Designing a minibinder for FliT

The target is the flagellar protein FliT from Neptuniibacter.

Target sequence: MNALIKLAEEALEQSTHMETCAQQGKWDELTDVQATHTKTVETIMLTEAEEDIKAQLRTLLLEIKATNNRTISLANDFKKTLVKEKKTLGQGAKMQKMLNALK

Starting binder: MTRKERLEAAIAENEAKAKEAVKKINEADAAREANKGNDDKGDKLLLEYFHLQGVLLKAKIRIKVAQQKLNQ

The predicted pose of the binder on its target:
């Protein structure tokens, strides 16, 4: 396996881990993984790739991009997440407090 | 400035950073789409995109952390 492809697969695992952290509300852990992920991606993007792996590498990078966009969406969807929890858990008072904090 | 005021200021600052990053991300995405036939330029725009995505995500995380601290 090419070393850059291995790094890109590691970066995809990191981005998946970040998405899981966001789904679970583990923002401090997400911060730590994001720092490592950023360095891995920068290394990949600044390393000259051999022509025969460029298409595979771009495919992996675009998958990482899509995964990170889902993580960003989860971070944006604070109100949607609380509404979903309210419907499931019946925590209306807690949700209202969090919604007021967003004003 | 109180702890509450510092946390609220941090939220506001990072909201502004996130808004600017989203604007630049959208511009980079559009530029990359416009340059599909130019792999070299497309790769440079993808690098810029990942930098901006990192800036955006960091700002969003800092907002979440500050919000959690306000609830302590």
């Amino acid at each position: 396996m090419n070393a850059l492809i291995k790094l890109a697969e590691e970066a995809l695992e990191q981005s998946t881990h970040m998405e899981t952290c966001a789904q679970q509300g583990k923002w401090d852990e997400l911060t730590d993984v994001q720092a490592t992920h950023t360095k891995t991606v920068e290394t990949i993007m600044l390393t000259e790739a051999e022509e025969d792996i460029k298409a595979q590498l771009r495919t992996l990078l675009l998958e990482i991009k899509a995964t990170n966009n889902r993580t960003i969406s989860l971070a944006n969807d604070f109100k949607k997440t609380l509404v979903k929890e309210k419907k499931t858990l019946g925590q209306g008072a807690k949700m209202q407090k969090m919604l007021n904090a967003l004003k | 400035m109180t702890r509450k005021e510092r946390l609220e200021a941090a939220i506001a600052e990072n909201e502004a950073k996130a808004k600017e990053a989203v604007k630049k991300i959208n511009e980079a995405d559009a530029a990359r789409e416009a340059n599909k036939g130019n792999d070299d330029k497309g790769d440079k725009l993808l690098l810029e995109y990942f930098h901006l995505q990192g800036v955006l995500l960091k700002a969003k995380i800092r907002i979440k952390v500050a919000q959690q601290k306000l609830n302590q």

All structures and effects on binding here are a prediction model's presumably reasonable guesses, and none has been measured.

Problem. The starting binder is the first baseline. How does it respond to L to G at position 57 together with K to I at position 64?

Solution. The mutant comes out far ahead in the prediction and becomes the baseline. Both positions lie in the binder's second helix. Glycine gives up leucine's packing against target L30, Q34, T71 and I72, only grazing Q34. Isoleucine keeps lysine's contacts with target W27 and A75 and adds F78 and K79, while binder E15 gains a salt bridge to target K79. This largely nonpolar patch plausibly suits isoleucine better than a charged residue, but the paired substitutions cannot be credited separately.

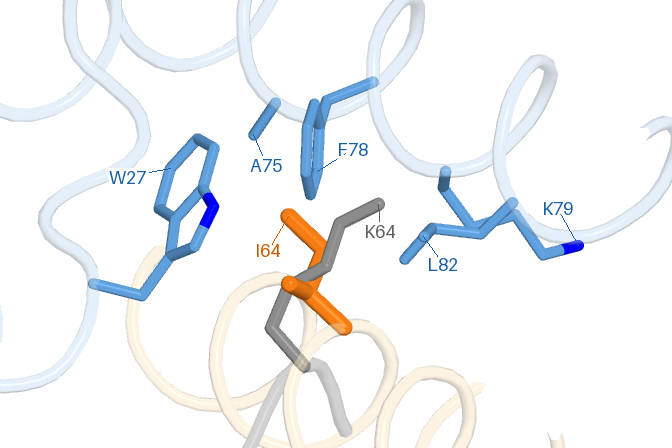
K to I at position 64, with the old side chain gray, the new one orange, and target W27, A75, F78, K79 and L82 blue. These views use one predicted model apiece and draw its polar contacts as dashes; some don't hold up in repeat predictions, and the text doesn't count them.

Problem. What follows from D to Y at position 29 with N to D at position 71?

Solution. The pair is predicted to be strongly deleterious, so the baseline stands. In the binder's first helix, tyrosine loses aspartate's salt bridge to target K65 and finds no lasting partner. At the end of the second helix, asparagine hydrogen bonds to the backbone of target L82 and rests against K86, whereas aspartate only brushes them. Either loss could matter.

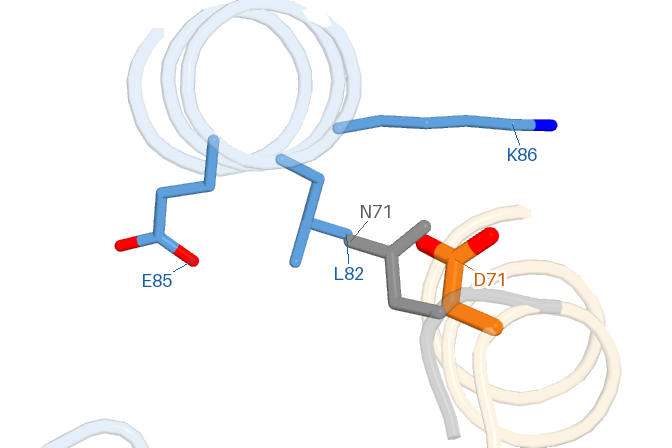
N to D at position 71, beside target L82, E85 and K86.

Problem. How does the binder fare with I to Y at position 64 and Q to M at position 67?

Solution. By the model it is much less likely to bind, and neither substitution is kept. Tyrosine hydrogen bonds to target N76 and the backbone of A75, but loses isoleucine's contacts with W27 and F78. Methionine hardly reaches target L82, where glutamine lies against both L82 and V83. The new hydrogen bonds apparently cannot repay the lost packing, though each substitution's share is unknown.

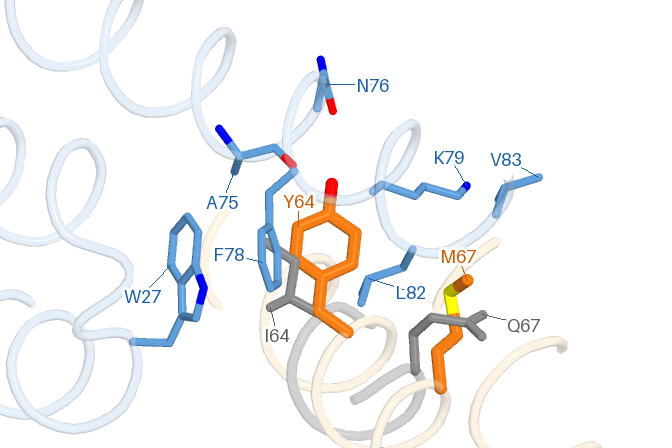
I to Y at position 64 and Q to M at position 67, with target W27, A75, N76, F78, L82 and V83.

Problem. What does N to V at position 71 do?

Solution. It is predicted to destabilize the complex greatly and is dropped. Valine makes no persistent target contact, and its side chain cannot replace asparagine's hydrogen bond to the backbone of target L82. Binder Q67 also loses touch with target V83, suggesting that the bond helps hold this end of the helix in place.

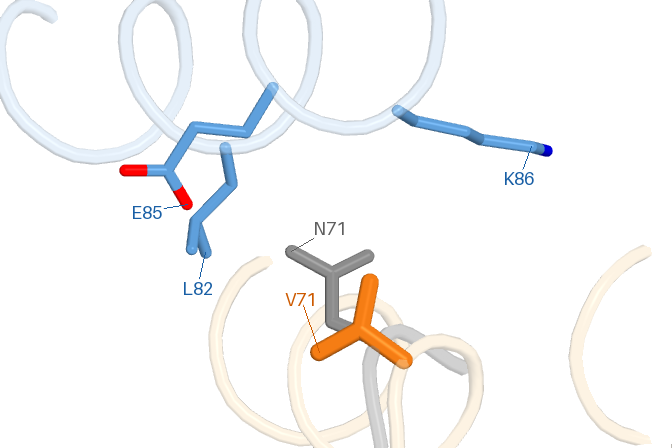
N to V at position 71, near target L82, E85 and K86.

Problem. What is the effect of I to W at position 64?

Solution. This mutant falls far behind in the prediction, and isoleucine stays. Tryptophan keeps none of the packing against target W27, A75, F78 and K79. The binder shifts on the target, and its E15 loses the salt bridge to target K79. The large ring system probably does not fit the space that isoleucine occupies.

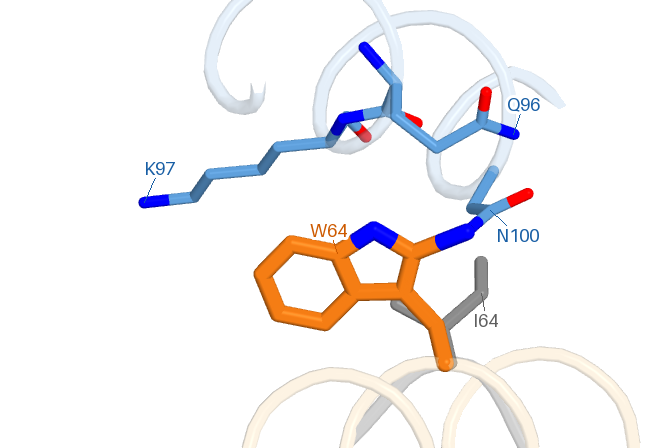
I to W at position 64, with the old binder laid onto the new pose and target Q96, K97 and N100 drawn.

Problem. How does N to Q at position 71 compare with the baseline?

Solution. The substitution is predicted to be deleterious and is set aside. Glutamine retains the amide, yet only skims target L82 and K86, and the backbone hydrogen bond disappears. Taken with valine and aspartate, this suggests that the site needs a hydrogen bond donor with asparagine's reach.

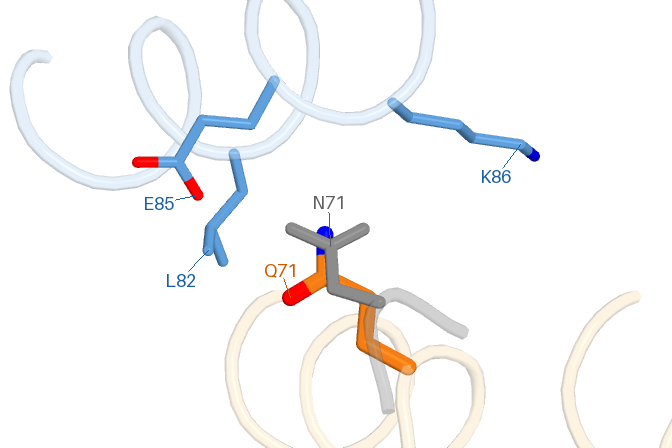
N to Q at position 71, alongside target L82, E85 and K86.

Problem. What happens with Q to Y at position 67?

Solution. The predicted effect is neutral, leaving the baseline unchanged. Tyrosine preserves glutamine's contacts with target L82 and V83 and extends to K79 and K86. There seems to be room for a ring here, but the contacts do not explain why the wider coverage brings no gain.

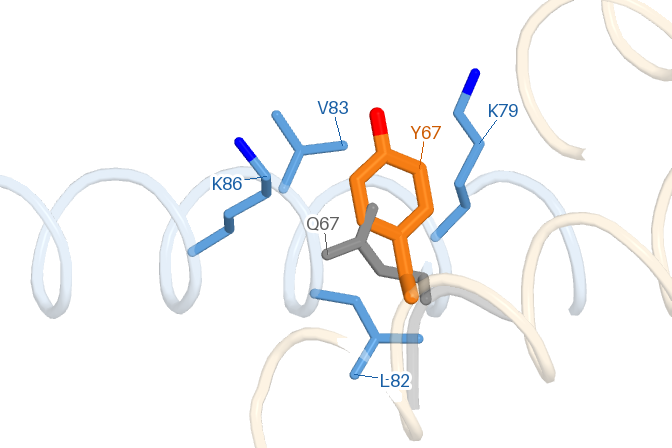
Q to Y at position 67, among target K79, L82, V83 and K86.

Problem. How does K to L at position 60 affect the complex?

Solution. It is predicted to stabilize the complex, and this mutant becomes the baseline. Lysine hydrogen bonds to target N76 and lies against it. Leucine gives up the bond and packs against both A75 and N76, while binder Q53 gains contact with target I72 and binder I64 with target L82. A likely reason is that leucine covers this surface without the cost of partly burying a charge.

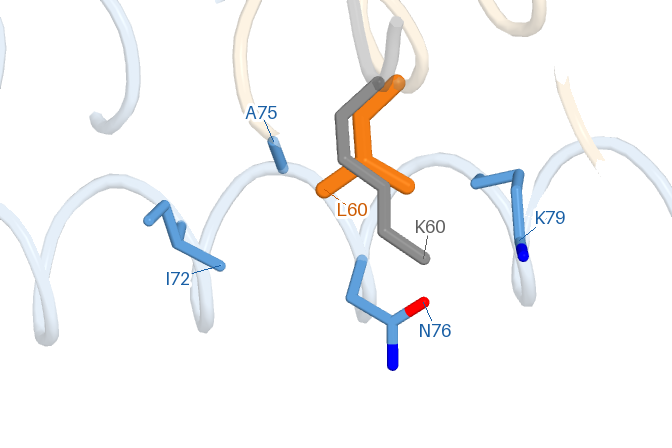
K to L at position 60, with target I72, A75, N76 and K79.

Problem. What comes of D to N at position 43 combined with L to Y at position 46?

Solution. The mutant comes out level in the prediction and is not adopted. Early in the second helix, asparagine trades aspartate's salt bridge to target R58 for a hydrogen bond to the backbone of K54 and packing against R58 and L61. Tyrosine keeps leucine's contact with target L61 and adds L62 and K65. Gains and losses may cancel, or both substitutions may matter little.

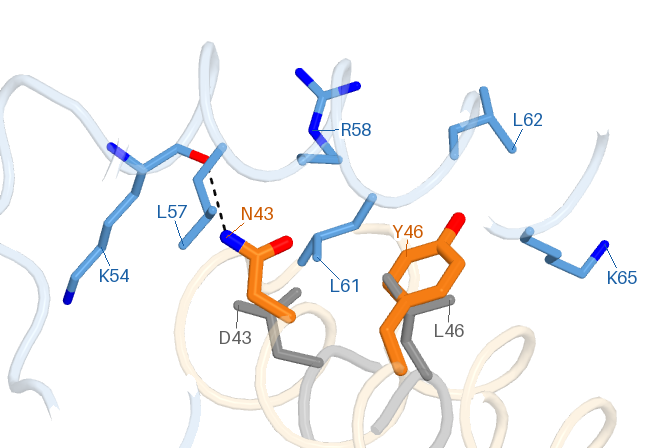
D to N at position 43 and L to Y at position 46, with target K54, R58, L61, L62 and K65.

Problem. How does the binder respond to V to I at position 65?

Solution. By the model it is about as likely to bind as before, so valine remains. Valine has no stable contact with the target, and isoleucine only just reaches target D28. The position probably lies too far toward the edge for an extra methyl group to count.

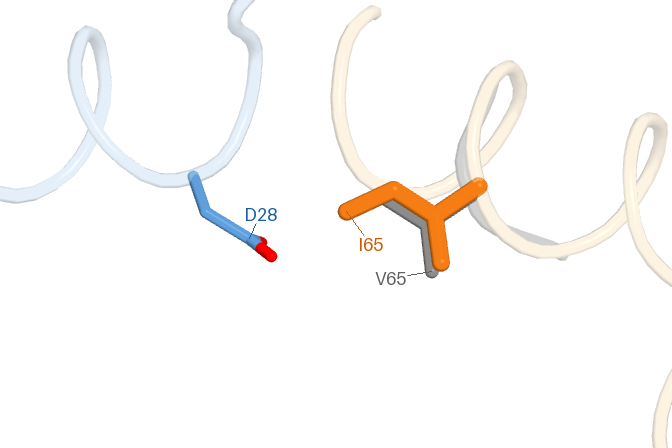
V to I at position 65, near target D28.

Problem. What does Q to M at position 68 do?

Solution. It is predicted to be neutral and is not carried forward. Both side chains lean on target L82, so replacing the amide with a less polar group of similar length seems to add little.

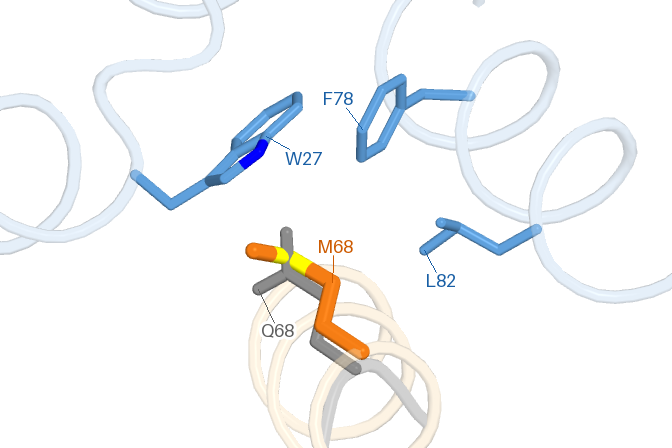
Q to M at position 68, with target W27, F78 and L82.

Problem. What follows from D to Q at position 43?

Solution. Predicted stability is about the same, and the baseline holds. The salt bridge to target R58 gives way to packing against target M45. Since the earlier asparagine mutant also loses this bridge without a net penalty, it appears replaceable.

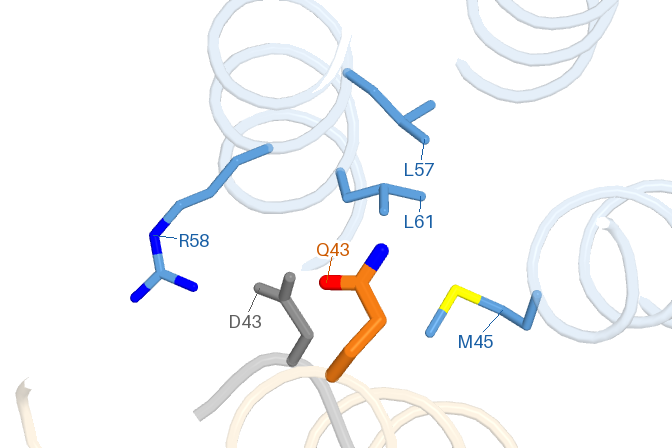
D to Q at position 43, beside target M45, L57, R58 and L61.

Problem. How does the binder fare with I to V at position 64?

Solution. It comes out even with the baseline in the prediction, and isoleucine is retained. Valine loses target A75 but still meets W27, F78, K79 and L82. Set against the tyrosine and tryptophan mutants, this points to a preference for compact, branched, nonpolar side chains.

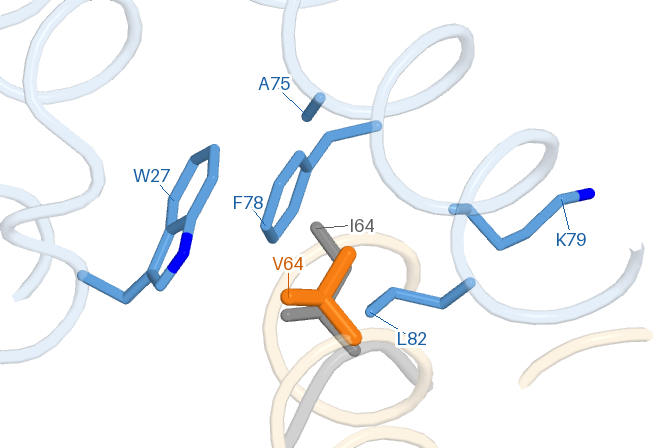
I to V at position 64, among target W27, A75, F78, K79 and L82.

Problem. What is the effect of L to V at position 47?

Solution. The model finds binding about equally likely, so leucine stays. Either residue sits against target M45, and the shorter side chain is apparently enough for this nonpolar contact.

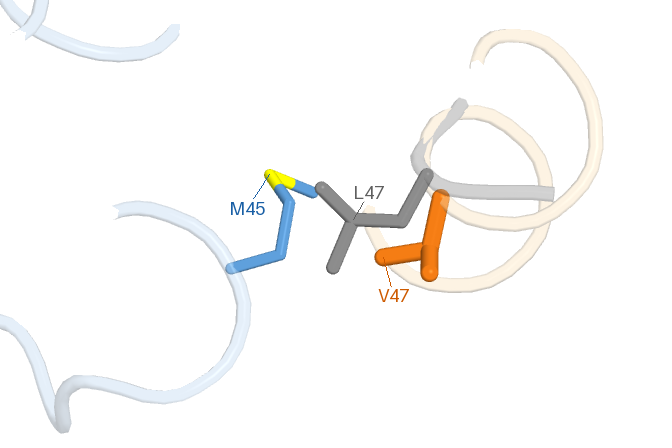
L to V at position 47, next to target M45.

Problem. What happens with F to L at position 50?

Solution. The substitution is predicted to be beneficial and joins the baseline. Leucine keeps phenylalanine's contacts with target L61, I64 and K65 but no longer reaches V41. Meanwhile, binder L47 gains packing against target I44 and L61, and binder D40 forms a salt bridge with target K54. Removing the ring may let the neighboring stretch of helix settle more closely.

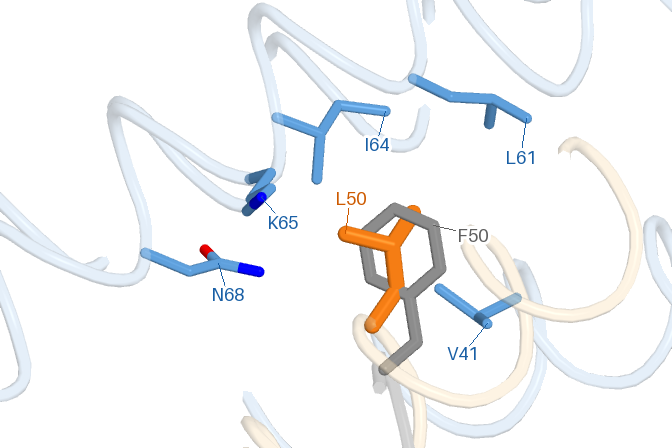
F to L at position 50, with target V41, L61, I64, K65 and N68.

Problem. How does G to L at position 57 compare with the baseline?

Solution. Restoring the original leucine is predicted to be neutral, and glycine remains. Leucine packs against target T71 and I72, whereas glycine only grazes Q34, so the contacts alone do not account for the tie. The result hints that the first mutant owes its advantage mainly to position 64, although the baseline has changed since then.

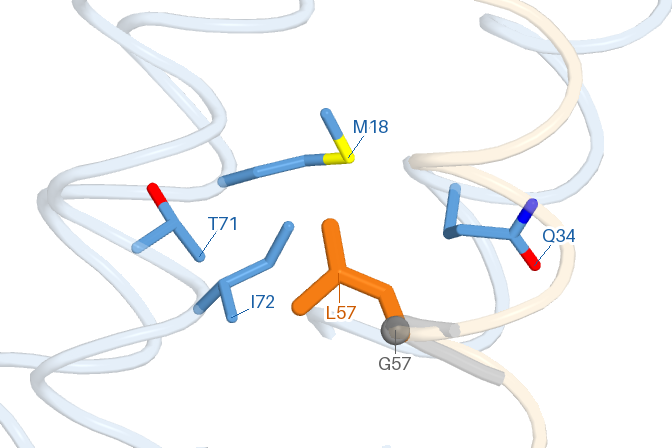
G to L at position 57, with target M18, Q34, T71 and I72.

The best design carries F to L at position 50, L to G at position 57, K to L at position 60 and K to I at position 64. It comes out far ahead of the starting binder in the prediction, and its interface is modelled with confidence.

Final binder: MTRKERLEAAIAENEAKAKEAVKKINEADAAREANKGNDDKGDKLLLEYLHLQGVLGKALIRIIVAQQKLNQ

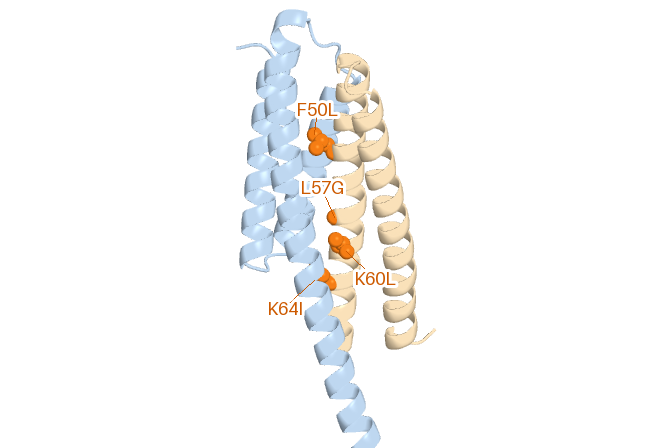
The whole final complex, with the target pale blue, the binder pale orange, and side chains that differ from the start as orange spheres.

For FliT, the predictions favor a binder helix with a face of moderately sized aliphatic side chains. Binder position 64 suits isoleucine or valine against target W27, F78, K79 and L82. Leucine is preferred to lysine at position 60, facing target A75, and to phenylalanine at position 50, facing target L61, I64 and K65. Binder L46, L47, L56 and I61 extend this nonpolar face.

Among polar residues, the predictions most clearly favor asparagine at binder position 71, bonded to the backbone of target L82. Binder Y49 and Q53 hydrogen bond to target N69, and acidic binder residues pair with target K54, R58, K65 and K79, though most of these contacts are not tested individually. Binder positions 43, 46, 47, 57, 65, 67 and 68 accept some variation without predicted gain. What the predictions argue against is a bulky aromatic at position 64, a replacement for the asparagine at position 71, and the assumption that extra contacts alone make a better design.